# Side-chain substitutions in a minibinder against a Halomonas DUF2235 protein

The target was a DUF2235 domain-containing protein from Halomonas, possibly represented here by a single domain. Its site combined an exposed strand edge, a largely hydrophobic helical face and neighbouring loops. All structures and binding outcomes below were computed, not measured.

Target sequence: MVDHAYQAVALDEHRATYNVSLWTSKDGKQKTGNRDVEQCWFIGAHANVGGGYGADDTLADISLSWMLAKAQKAGLKVAPFDFTEDAWKTAPNDSFSDFLKGFYARYKRLGNTTDGRFYRQYSEVMPGQCAVNISVDESVWKRWADTTCEYRPRTLTDAHLSPPEQ

Starting binder, 69 residues: MSEEEEDLRMSERMRERVQALVRDYGPEVEARRLRSEGGPVHVLRFIVGSKRITFFFSPKENGMRLVVS

Co-folded model of the target and the binder:
């Protein structure tokens, strides 16, 4: 039996083979008696959010902090976890471009008709099937507001999202 | 190293990182690799009282999942 479920998902993953599996329902509604679900979008490609790029996982610290806070509320004891206040300024990895660099040597399974970036859907993955309790982490809006980052992920703008007022 | 092996290694690093951060966990810690539609998933489960707190690290689909049960 599941009491709570949480998912941290990446805004800037542009490889279609890494498409996200959001938890969805009709109109995004969670029925009475259903288990609590929270899903949240974070800056970066899949491993920026999930971590494991190596010694400097600064972006992953943001999503990990969010996830550990949830685990702590459930009773898990966790060592003090510090990460930089400016973690959101870190440039995300570009998994799509990195893949393409390897592709020109060995690209044979994706075909040659389309090289465009894939953009994840914010909530509605099929008509009437929307993400349950989906939100955008505050770090995303901090990066959006920073004029030097010029950060306007299409997953958000195509869904007509913008920073919350005030 | 193949793309799949690199992805699994990244997920393994995060599993190890989370395990190191947990200072006081229940009497059982379970680490497993499961197969799912999106590929292998690293699982790290902690038992805390009557609760199971389970982290899922999926190399291909999502960054990170947590389930409390």
């Amino acid at each position: 039996m599941v009491d709570h479920a949480y998912q941290a998902v990446a805004l800037d993953e542009h490889r279609a083979t890494y498409n996200v599996s959001l938890w969805t329902s009709k109109d995004g509604k969670q029925k009475t008696g259903n288990r609590d679900v929270e899903q949240c979008w974070f800056i970066g490609a899949h491993a920026n959010v999930g971590g494991g790029y190596g010694a400097d996982d600064t972006l992953a610290d943001i999503s990990l902090s969010w996830m550990l806070a949830k685990a702590q509320k459930a009773g898990l004891k966790v060592a003090p976890f510090d990460f930089t206040e400016d973690a959101w300024k870190t440039a995300p990895n570009d998994s799509f471009s990195d893949f393409l660099k390897g592709f020109y040597a060995r690209y044979k399974r994706l075909g040659n008709t389309t090289d465009g970036r894939f953009y994840r859907q914010y909530s509605e993955v099929m008509p009437g099937q929307c993400a349950v309790n989906i939100s955008v982490d505050e770090s995303v809006w901090k990066r959006w507001a920073d004029t030097t980052c010029e950060y306007r992920p299409r997953t958000l703008t195509d869904a007509h999202l913008s920073p919350p007022e005030q | 190293m193949s793309e799949e092996e690199e992805d699994l290694r990244m997920s393994e690093r995060m599993r190890e990182r989370v395990q190191a951060l947990v200072r006081d966990y229940g009497p059982e810690v379970e680490a497993r690799r499961l197969r799912s539609e999106g590929g292998p998933v690293h699982v790290l489960r902690f038992i805390v009282g009557s609760k199971r707190i389970t982290f899922f690290f999926s190399p291909k689909e999502n960054g990170m999942r947590l389930v409390v049960s």

Binder strand 4 paired with the target strand spanning D3 to A8. Strand 3 lay against target M67, L68, A71 and L76, while helix 1 ran from target R15 and Y18 past G52 to F81. Each step modified the parent sequence, meaning the best design so far. Target residues are labelled as such; all others belong to the binder.

## L21F, V48I and K51S

L21 in helix 1 touched target F81 and shared a backbone hydrogen bond with target A79. V48 in strand 2 met target G75, and K51 in strand 3 grazed target A74. Once the substitutions were introduced, the binder was predicted to be neither tighter nor weaker, and the parent sequence was kept. F21 also reached target L68, I48 shifted to target L76, and S51 made no stable contact. F55 lost target L68, so the larger ring may simply have taken over existing packing.

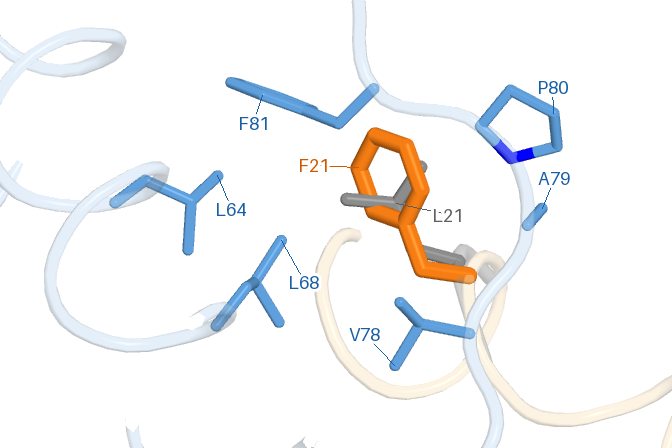
L21F near target L68, A79 and F81, with the old side chain gray, the new one orange and target residues blue. Each close-up shows one of several predicted models, with close polar atoms joined by dashes; the text follows the consensus of the predictions, so the two can differ.

## M10K, P59L and K60R

M10 in helix 1 lay against target G52 and Y53. In the loop before strand 4, P59 skimmed target Y18 and H46, and K60 touched target Y18. With these substitutions, the complex was predicted to be more stable, and all were carried into the new parent sequence. K10 added target A47, while L59 and R60 had their predecessors' contacts. Lysine may suit this site by offering a long hydrocarbon stem with a water-compatible tip, although no substitution was isolated.

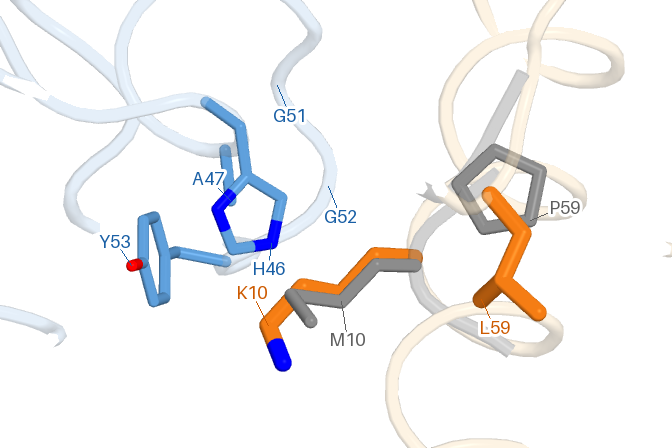
M10K and P59L beside target H46, A47, G52 and Y53.

## M64L, R65Y and V68I

In strand 4, M64 contacted target G50, L64 and M67, R65 hydrogen-bonded to target Q7 and S21, and V68 touched target H4 and A74. The predicted verdict on binding was steady, and the parent sequence stayed. The new leucine's packing narrowed to target M67, Y65 lay against target Q7 and W23 without those hydrogen bonds, and I68 matched valine. Backbone pairing survived, which may explain the tolerance.

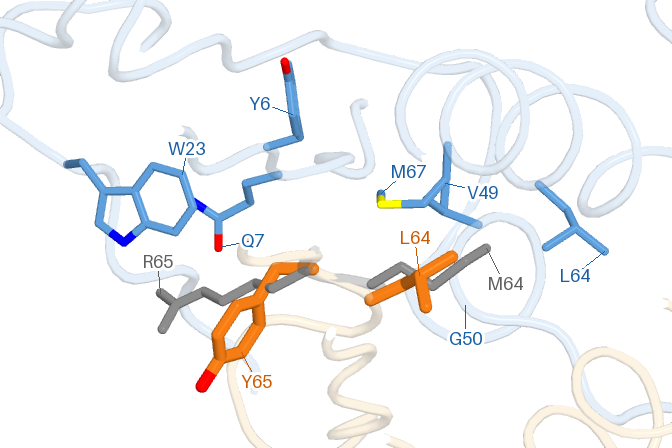
M64L and R65Y with target Q7, W23, G50, L64 and M67.

## F46Y, N62H and V68K

F46 in strand 2 touched target L76, loop residue N62 hydrogen-bonded to target Q7, and V68 paired with the backbone of target D3 and H4. Taken together, the substitutions appeared to disfavor predicted binding strongly and were discarded. Y46 retained its contact, but H62 moved to target G50 and M67, and K68 held only target D3. The backbone partner of M64 changed from target A8 to Y6, suggesting that the strand had slipped out of register.

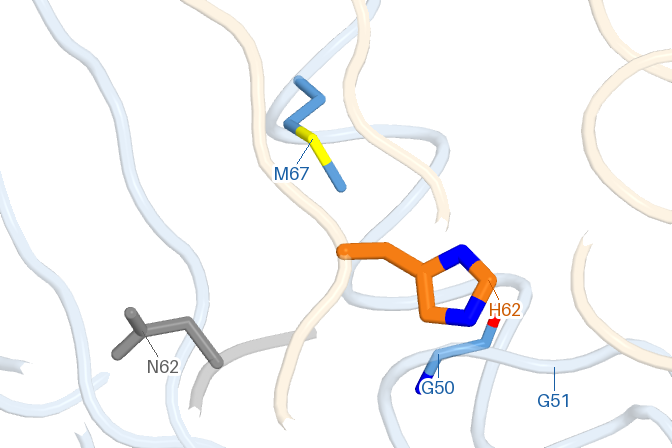
N62H near target G50, G51 and M67, with the old binder overlaid on the new pose.

## K51Y, M64L and S69Y

K51 now hydrogen-bonded to the backbone of target A74, M64 lay among target G50, L64 and M67, and terminal S69 brushed target M1 to D3. Predicted affinity afterwards stood below that of the parent sequence, which was retained. Y51 traded its hydrogen bond for contact with target D3, the leucine met target G50 and S63, and Y69 touched target M1 and V2. Since M64L had appeared in a neutral step, the tyrosines were the likelier cause.

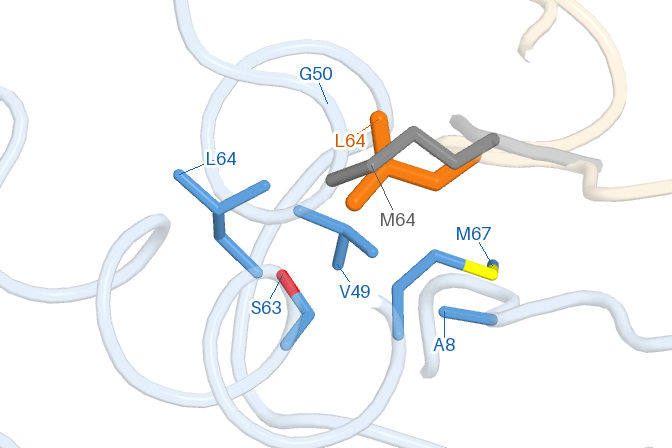
M64L among target G50, S63, L64 and M67.

## Y25R and M64D

Y25 in helix 1 rested along target K77, V78 and A79, while M64 combined hydrophobic packing with a backbone bond to target A8. With both substitutions in place, the binder became much weaker in the prediction, and neither was kept. Both new residues lacked stable target contacts. A short, charged aspartate was probably ill suited to the nonpolar surface of target L64 and M67, though losing the tyrosine may also have contributed.

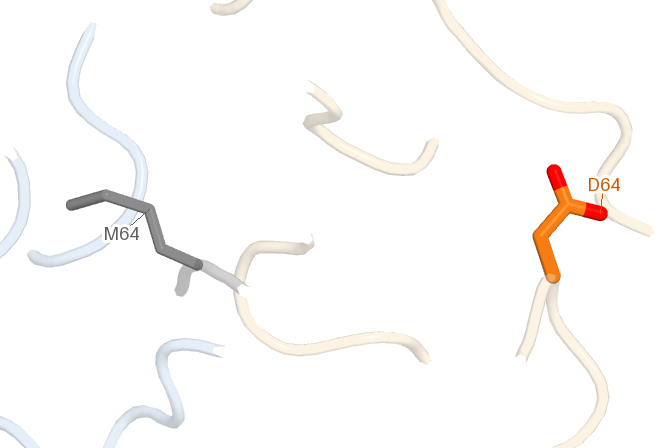
M64D with the old binder overlaid on the new pose and no target residue near enough to draw.

## P27M and V68I

P27, in the loop after helix 1, only brushed target L76, and V68 met target H4 and A74. The modelled complex was about as stable as before, leaving the parent sequence unchanged. M27 found no lasting partner, and I68 preserved valine's packing and backbone bonds. Both are β-branched residues that favor strands, which probably made the exchange easy.

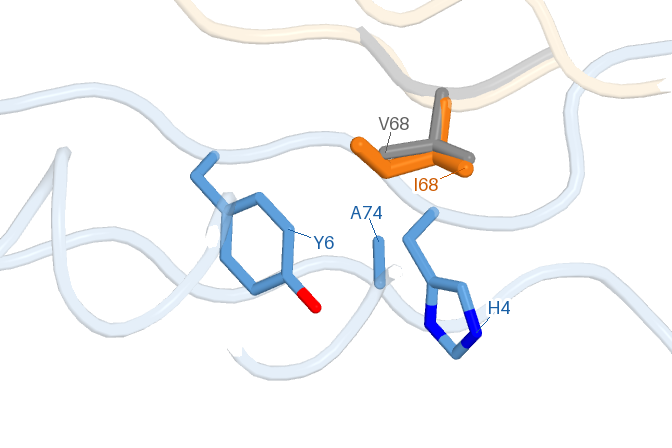
V68I beside target H4, Y6 and A74.

## K10I, M14T and R65L

K10 touched target A47, G52 and Y53, and M14, a helical turn away, touched target G51, G52 and L64. R65 engaged target Q7, S21 and W23. Binding was predicted to worsen, and the set was dropped. I10 retained only target G52, T14 met only target G50, with a backbone hydrogen bond, and L65 kept only target W23. The shorter side chains apparently covered too little surface, and β-branching may have strained the helix.

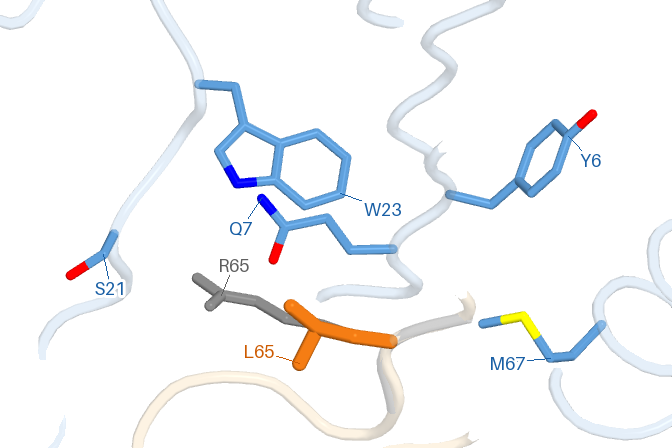
R65L near target Q7, S21 and W23.

## K51W and R60V

K51 bonded to the backbone of target A74, and R60 leaned on target Y18. As a pair, the substitutions appeared to disfavor binding in the model and were not adopted. W51 merely grazed target A74, while V60 still touched target Y18. Hydrogen bonds from D7 to target Y18 and from R65 to target S21 also vanished, so lost polar contacts were a plausible cause.

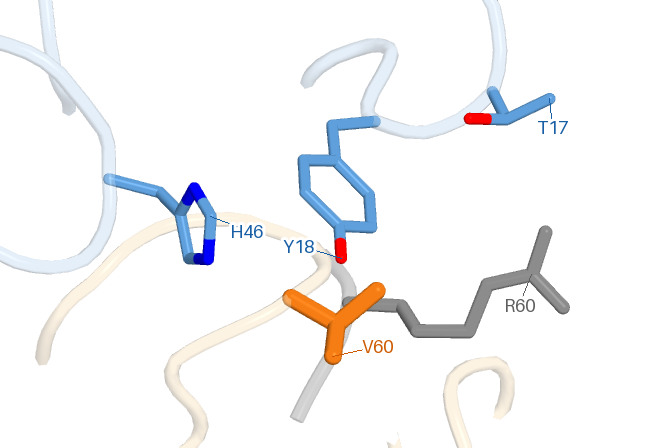
R60V near target T17, Y18 and H46.

## R17M and N62Q

R17 in helix 1 formed a salt bridge with target D61 and lay across target L64 and F81. N62 hydrogen-bonded to target Q7. Computed affinity fell below that of the parent sequence, which remained in place. M17 kept only target L64, and Q62 touched target Q7 and V9 without hydrogen bonding. Methionine can mimic arginine's stem but not its charge, so the missing salt bridge probably contributed.

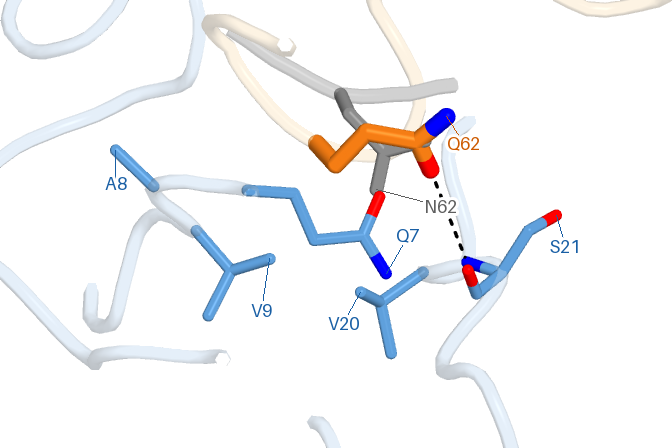
N62Q beside target Q7, V9 and S21.

## L21F and K51V

L21 contacted target A79 and F81, and K51 bonded to the backbone of target A74. Once these were replaced, the binder was expected to be weaker, and the pair was discarded. F21 reproduced leucine's contacts, whereas V51 could not supply the hydrogen bond, and F55 lost target M67. L21F had earlier been tolerated, pointing to K51V, although that step involved a different parent sequence.

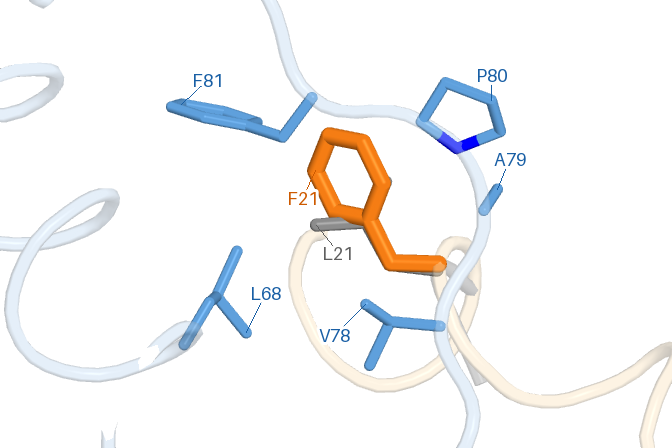
L21F near target L68, A79 and F81.

## P27I and N62G

P27 lay at the edge of contact with target L76, and N62 hydrogen-bonded to target Q7. The substituted complex was predicted to be more stable and became the parent sequence. I27 settled against target L76, while G62 gave up the hydrogen bond and only skimmed the target. Isoleucine may have extended the hydrophobic patch, and glycine may have eased the turn into strand 4; their contributions were not separated.

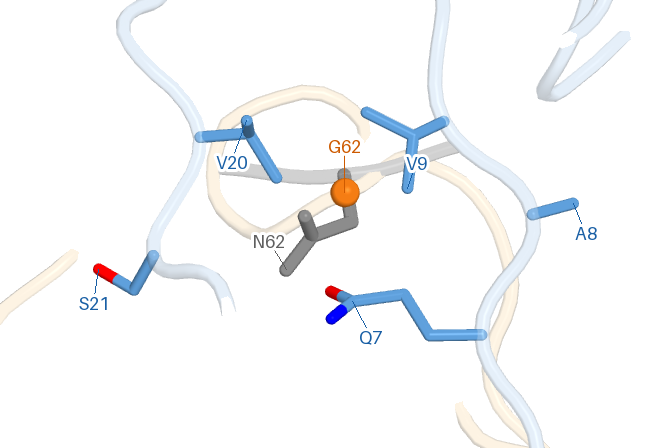
N62G beside target Q7, A8, V9 and V20.

## Y25R, L59Y and G62S

Y25 covered target K77 to A79, L59 now rested against target H46, A47 and G50, and G62 made only glancing contact. The predicted verdict was worsened binding, so the parent sequence stayed. Y59 added hydrogen bonds to the backbone of target G50 and G51, and S62 bonded to target Q7, but R25 again had no stable partner. The new bonds apparently did not offset losing the ring at 25 or the flexibility at 62.

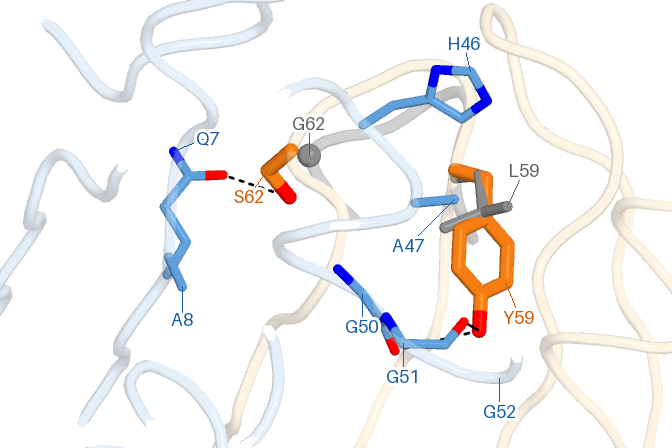
L59Y and G62S with target Q7, H46, A47, G50 and G51.

## D7I, K10L and I27Q

D7 in helix 1 hydrogen-bonded to target Y18, K10 touched target A47, G52 and Y53, and I27 met target L76. In combination, the substitutions appeared to disfavor modelled binding and were dropped. I7 touched target Y18 without bonding, L10 lost target A47, and Q27 turned to the backbone of target K77. These results suggested that the start of the helix preferred polar tips, or position 27 a hydrophobic residue.

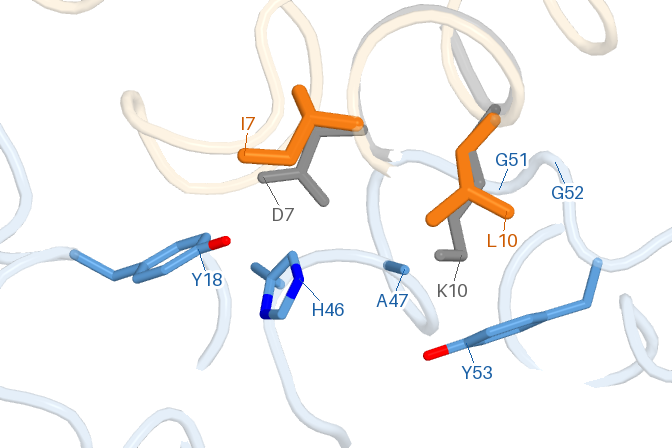
K10L and D7I near target Y18, A47, G52 and Y53.

## R17E and G62L

R17 paired with target D61, and G62 sat loosely beside target Q7 to V9. Predicted affinity after the substitutions stood far below that of the parent sequence, and neither was kept. E17 placed a negative charge near target D57 and D61, probably turning attraction into repulsion. L62 gained no firm contact, and L59 lost target H46 and A47, hinting at a disturbed loop.

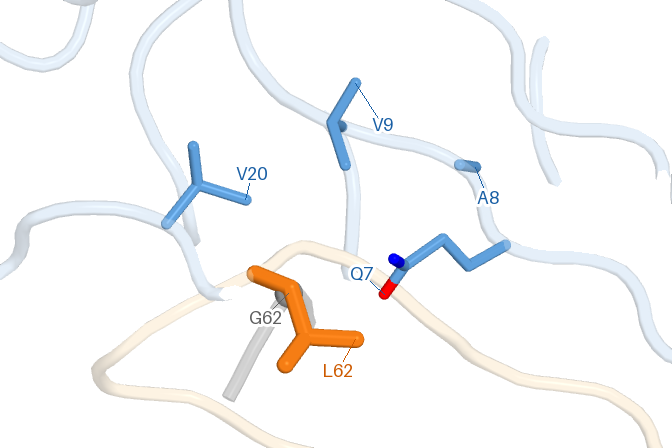
G62L beside target Q7, A8, V9 and V20.

## M14L, K51R and M64H

M14 touched target G51, G52 and L64, K51 bonded to target A74, and M64 contacted target G50, L64 and M67. With the substitutions, the binder became weaker in the model, and the set was discarded. L14 exchanged target G51 and G52 for G50, R51 kept the hydrogen bond, and H64 added one to the backbone of target V49. The contacts did not clearly explain the decline, though burying a polar histidine may have been costly.

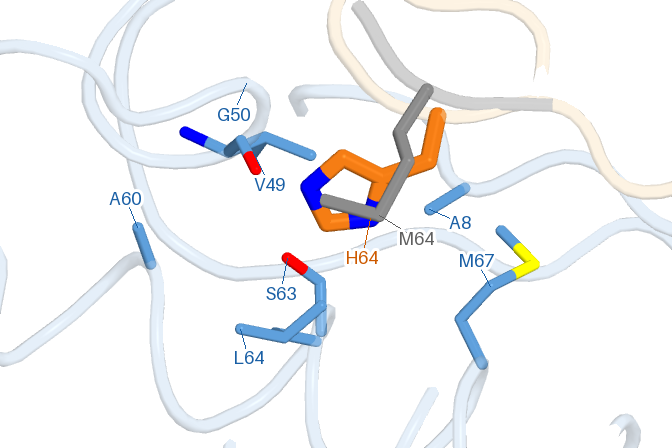
M64H among target V49, G50, L64 and M67.

## L59I, R60Y and L66P

L59 lay against target H46, A47 and G50, and R60 against target Y18. L66, midway along strand 4, paired with the backbone of target Y6 and touched target M67, K70 and A71. The complex was predicted to be far less stable, and the parent sequence was retained. The binder shifted: I59 kept only marginal contact, Y60 moved to target H46, and P66 disengaged. Proline lacks the backbone NH used in strand pairing, making it the likeliest cause.

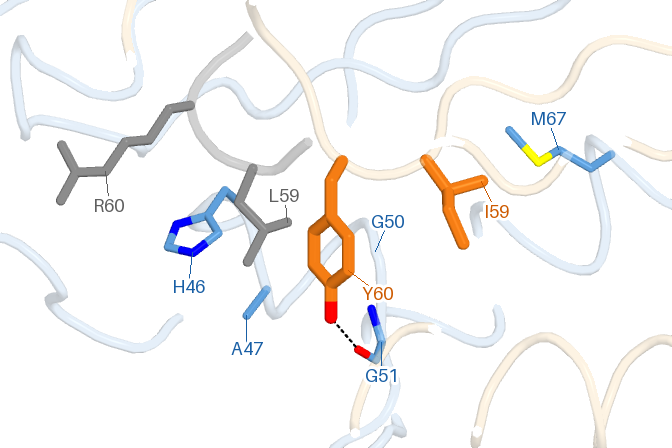
L59I and R60Y near target H46, A47 and G50, with the old binder overlaid on the new pose.

## K10W and L21G

K10 touched target A47, G52 and Y53, while L21 covered target F81. Computed binding worsened sharply, and the pair was dropped. W10 kept lysine's partners and added target H46, but G21 retained only its backbone bond to target A79. Glycine probably left a hydrophobic gap and loosened the helix, although crowding by tryptophan could not be excluded.

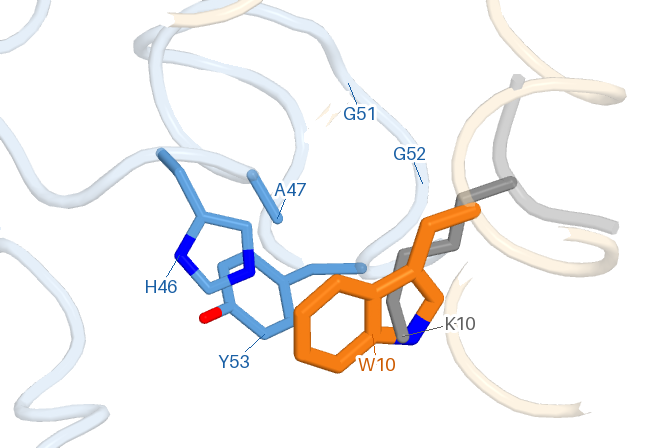
K10W beside target H46, A47, G52 and Y53.

## Y25L, R65H and L66Y

Y25 lay along target K77 to A79, R65 hydrogen-bonded to target Q7 and S21, and L66 sat among target Y6, M67, K70 and A71. Together, the substitutions appeared to disfavor predicted binding strongly and were not kept. L25 lost stable contact and H65 lost the hydrogen bonds, while Y66 kept leucine's partners and bonded to the backbone of target K70. Because R65Y had shed the same bonds in a neutral step, the missing ring at 25 or extra bulk at 66 seemed more likely responsible.

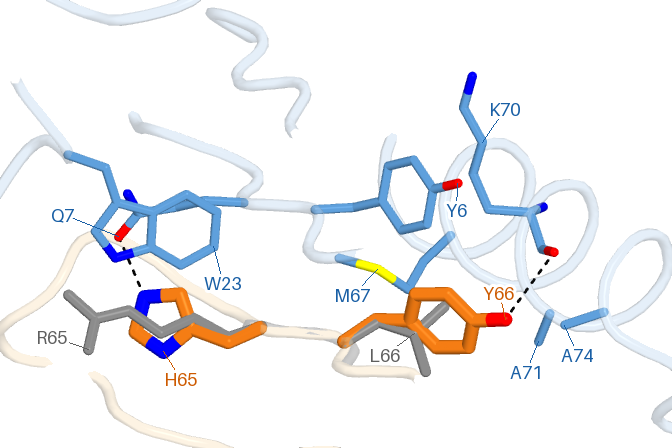
L66Y and R65H with target Y6, Q7, W23, M67 and K70.

## Final design and preferences of the site

The best design carried M10K, P27I, P59L, K60R and N62G. It was predicted to bind better than the starting binder, through a confidently modelled interface.

Final sequence: MSEEEEDLRKSERMRERVQALVRDYGIEVEARRLRSEGGPVHVLRFIVGSKRITFFFSLREGGMRLVVS

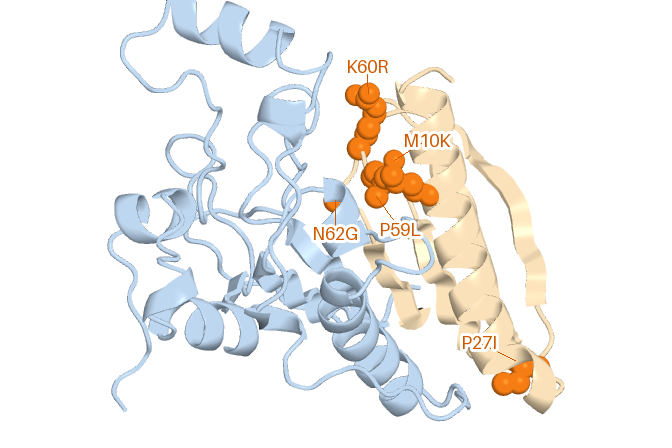
The final complex, with the target pale blue, the binder pale orange and side chains differing from the start as orange spheres.

The predictions favored an intact binder strand at positions 64 to 68, paired in register with target D3 to A8. Methionine at 64, leucine at 66 and valine or isoleucine at 68 suited this strand. Beside it, F55, I53, F46 and I27 covered the hydrophobic surface from target M67 to L76, and K51 bonded to the backbone of target A74.

Along the helix, the favored arrangement was aspartate at 7 for target Y18, long flexible side chains at 10 and 14 over the target's glycine-rich loop, and arginine at 17 for target D61. A sizeable hydrophobic residue at 21 covered target F81, and tyrosine at 25 lay along target K77 to A79. The loop before strand 4 fared best with L59, R60 and G62.

Since substitutions were always grouped, these preferences remained inferences. The predictions argued against proline or buried charge in the paired strand, an acid facing target D61, removal of the side chain at 21 or the ring at 25, and bulk at 62. Added hydrogen bonds or larger rings did not by themselves signal better predicted binding.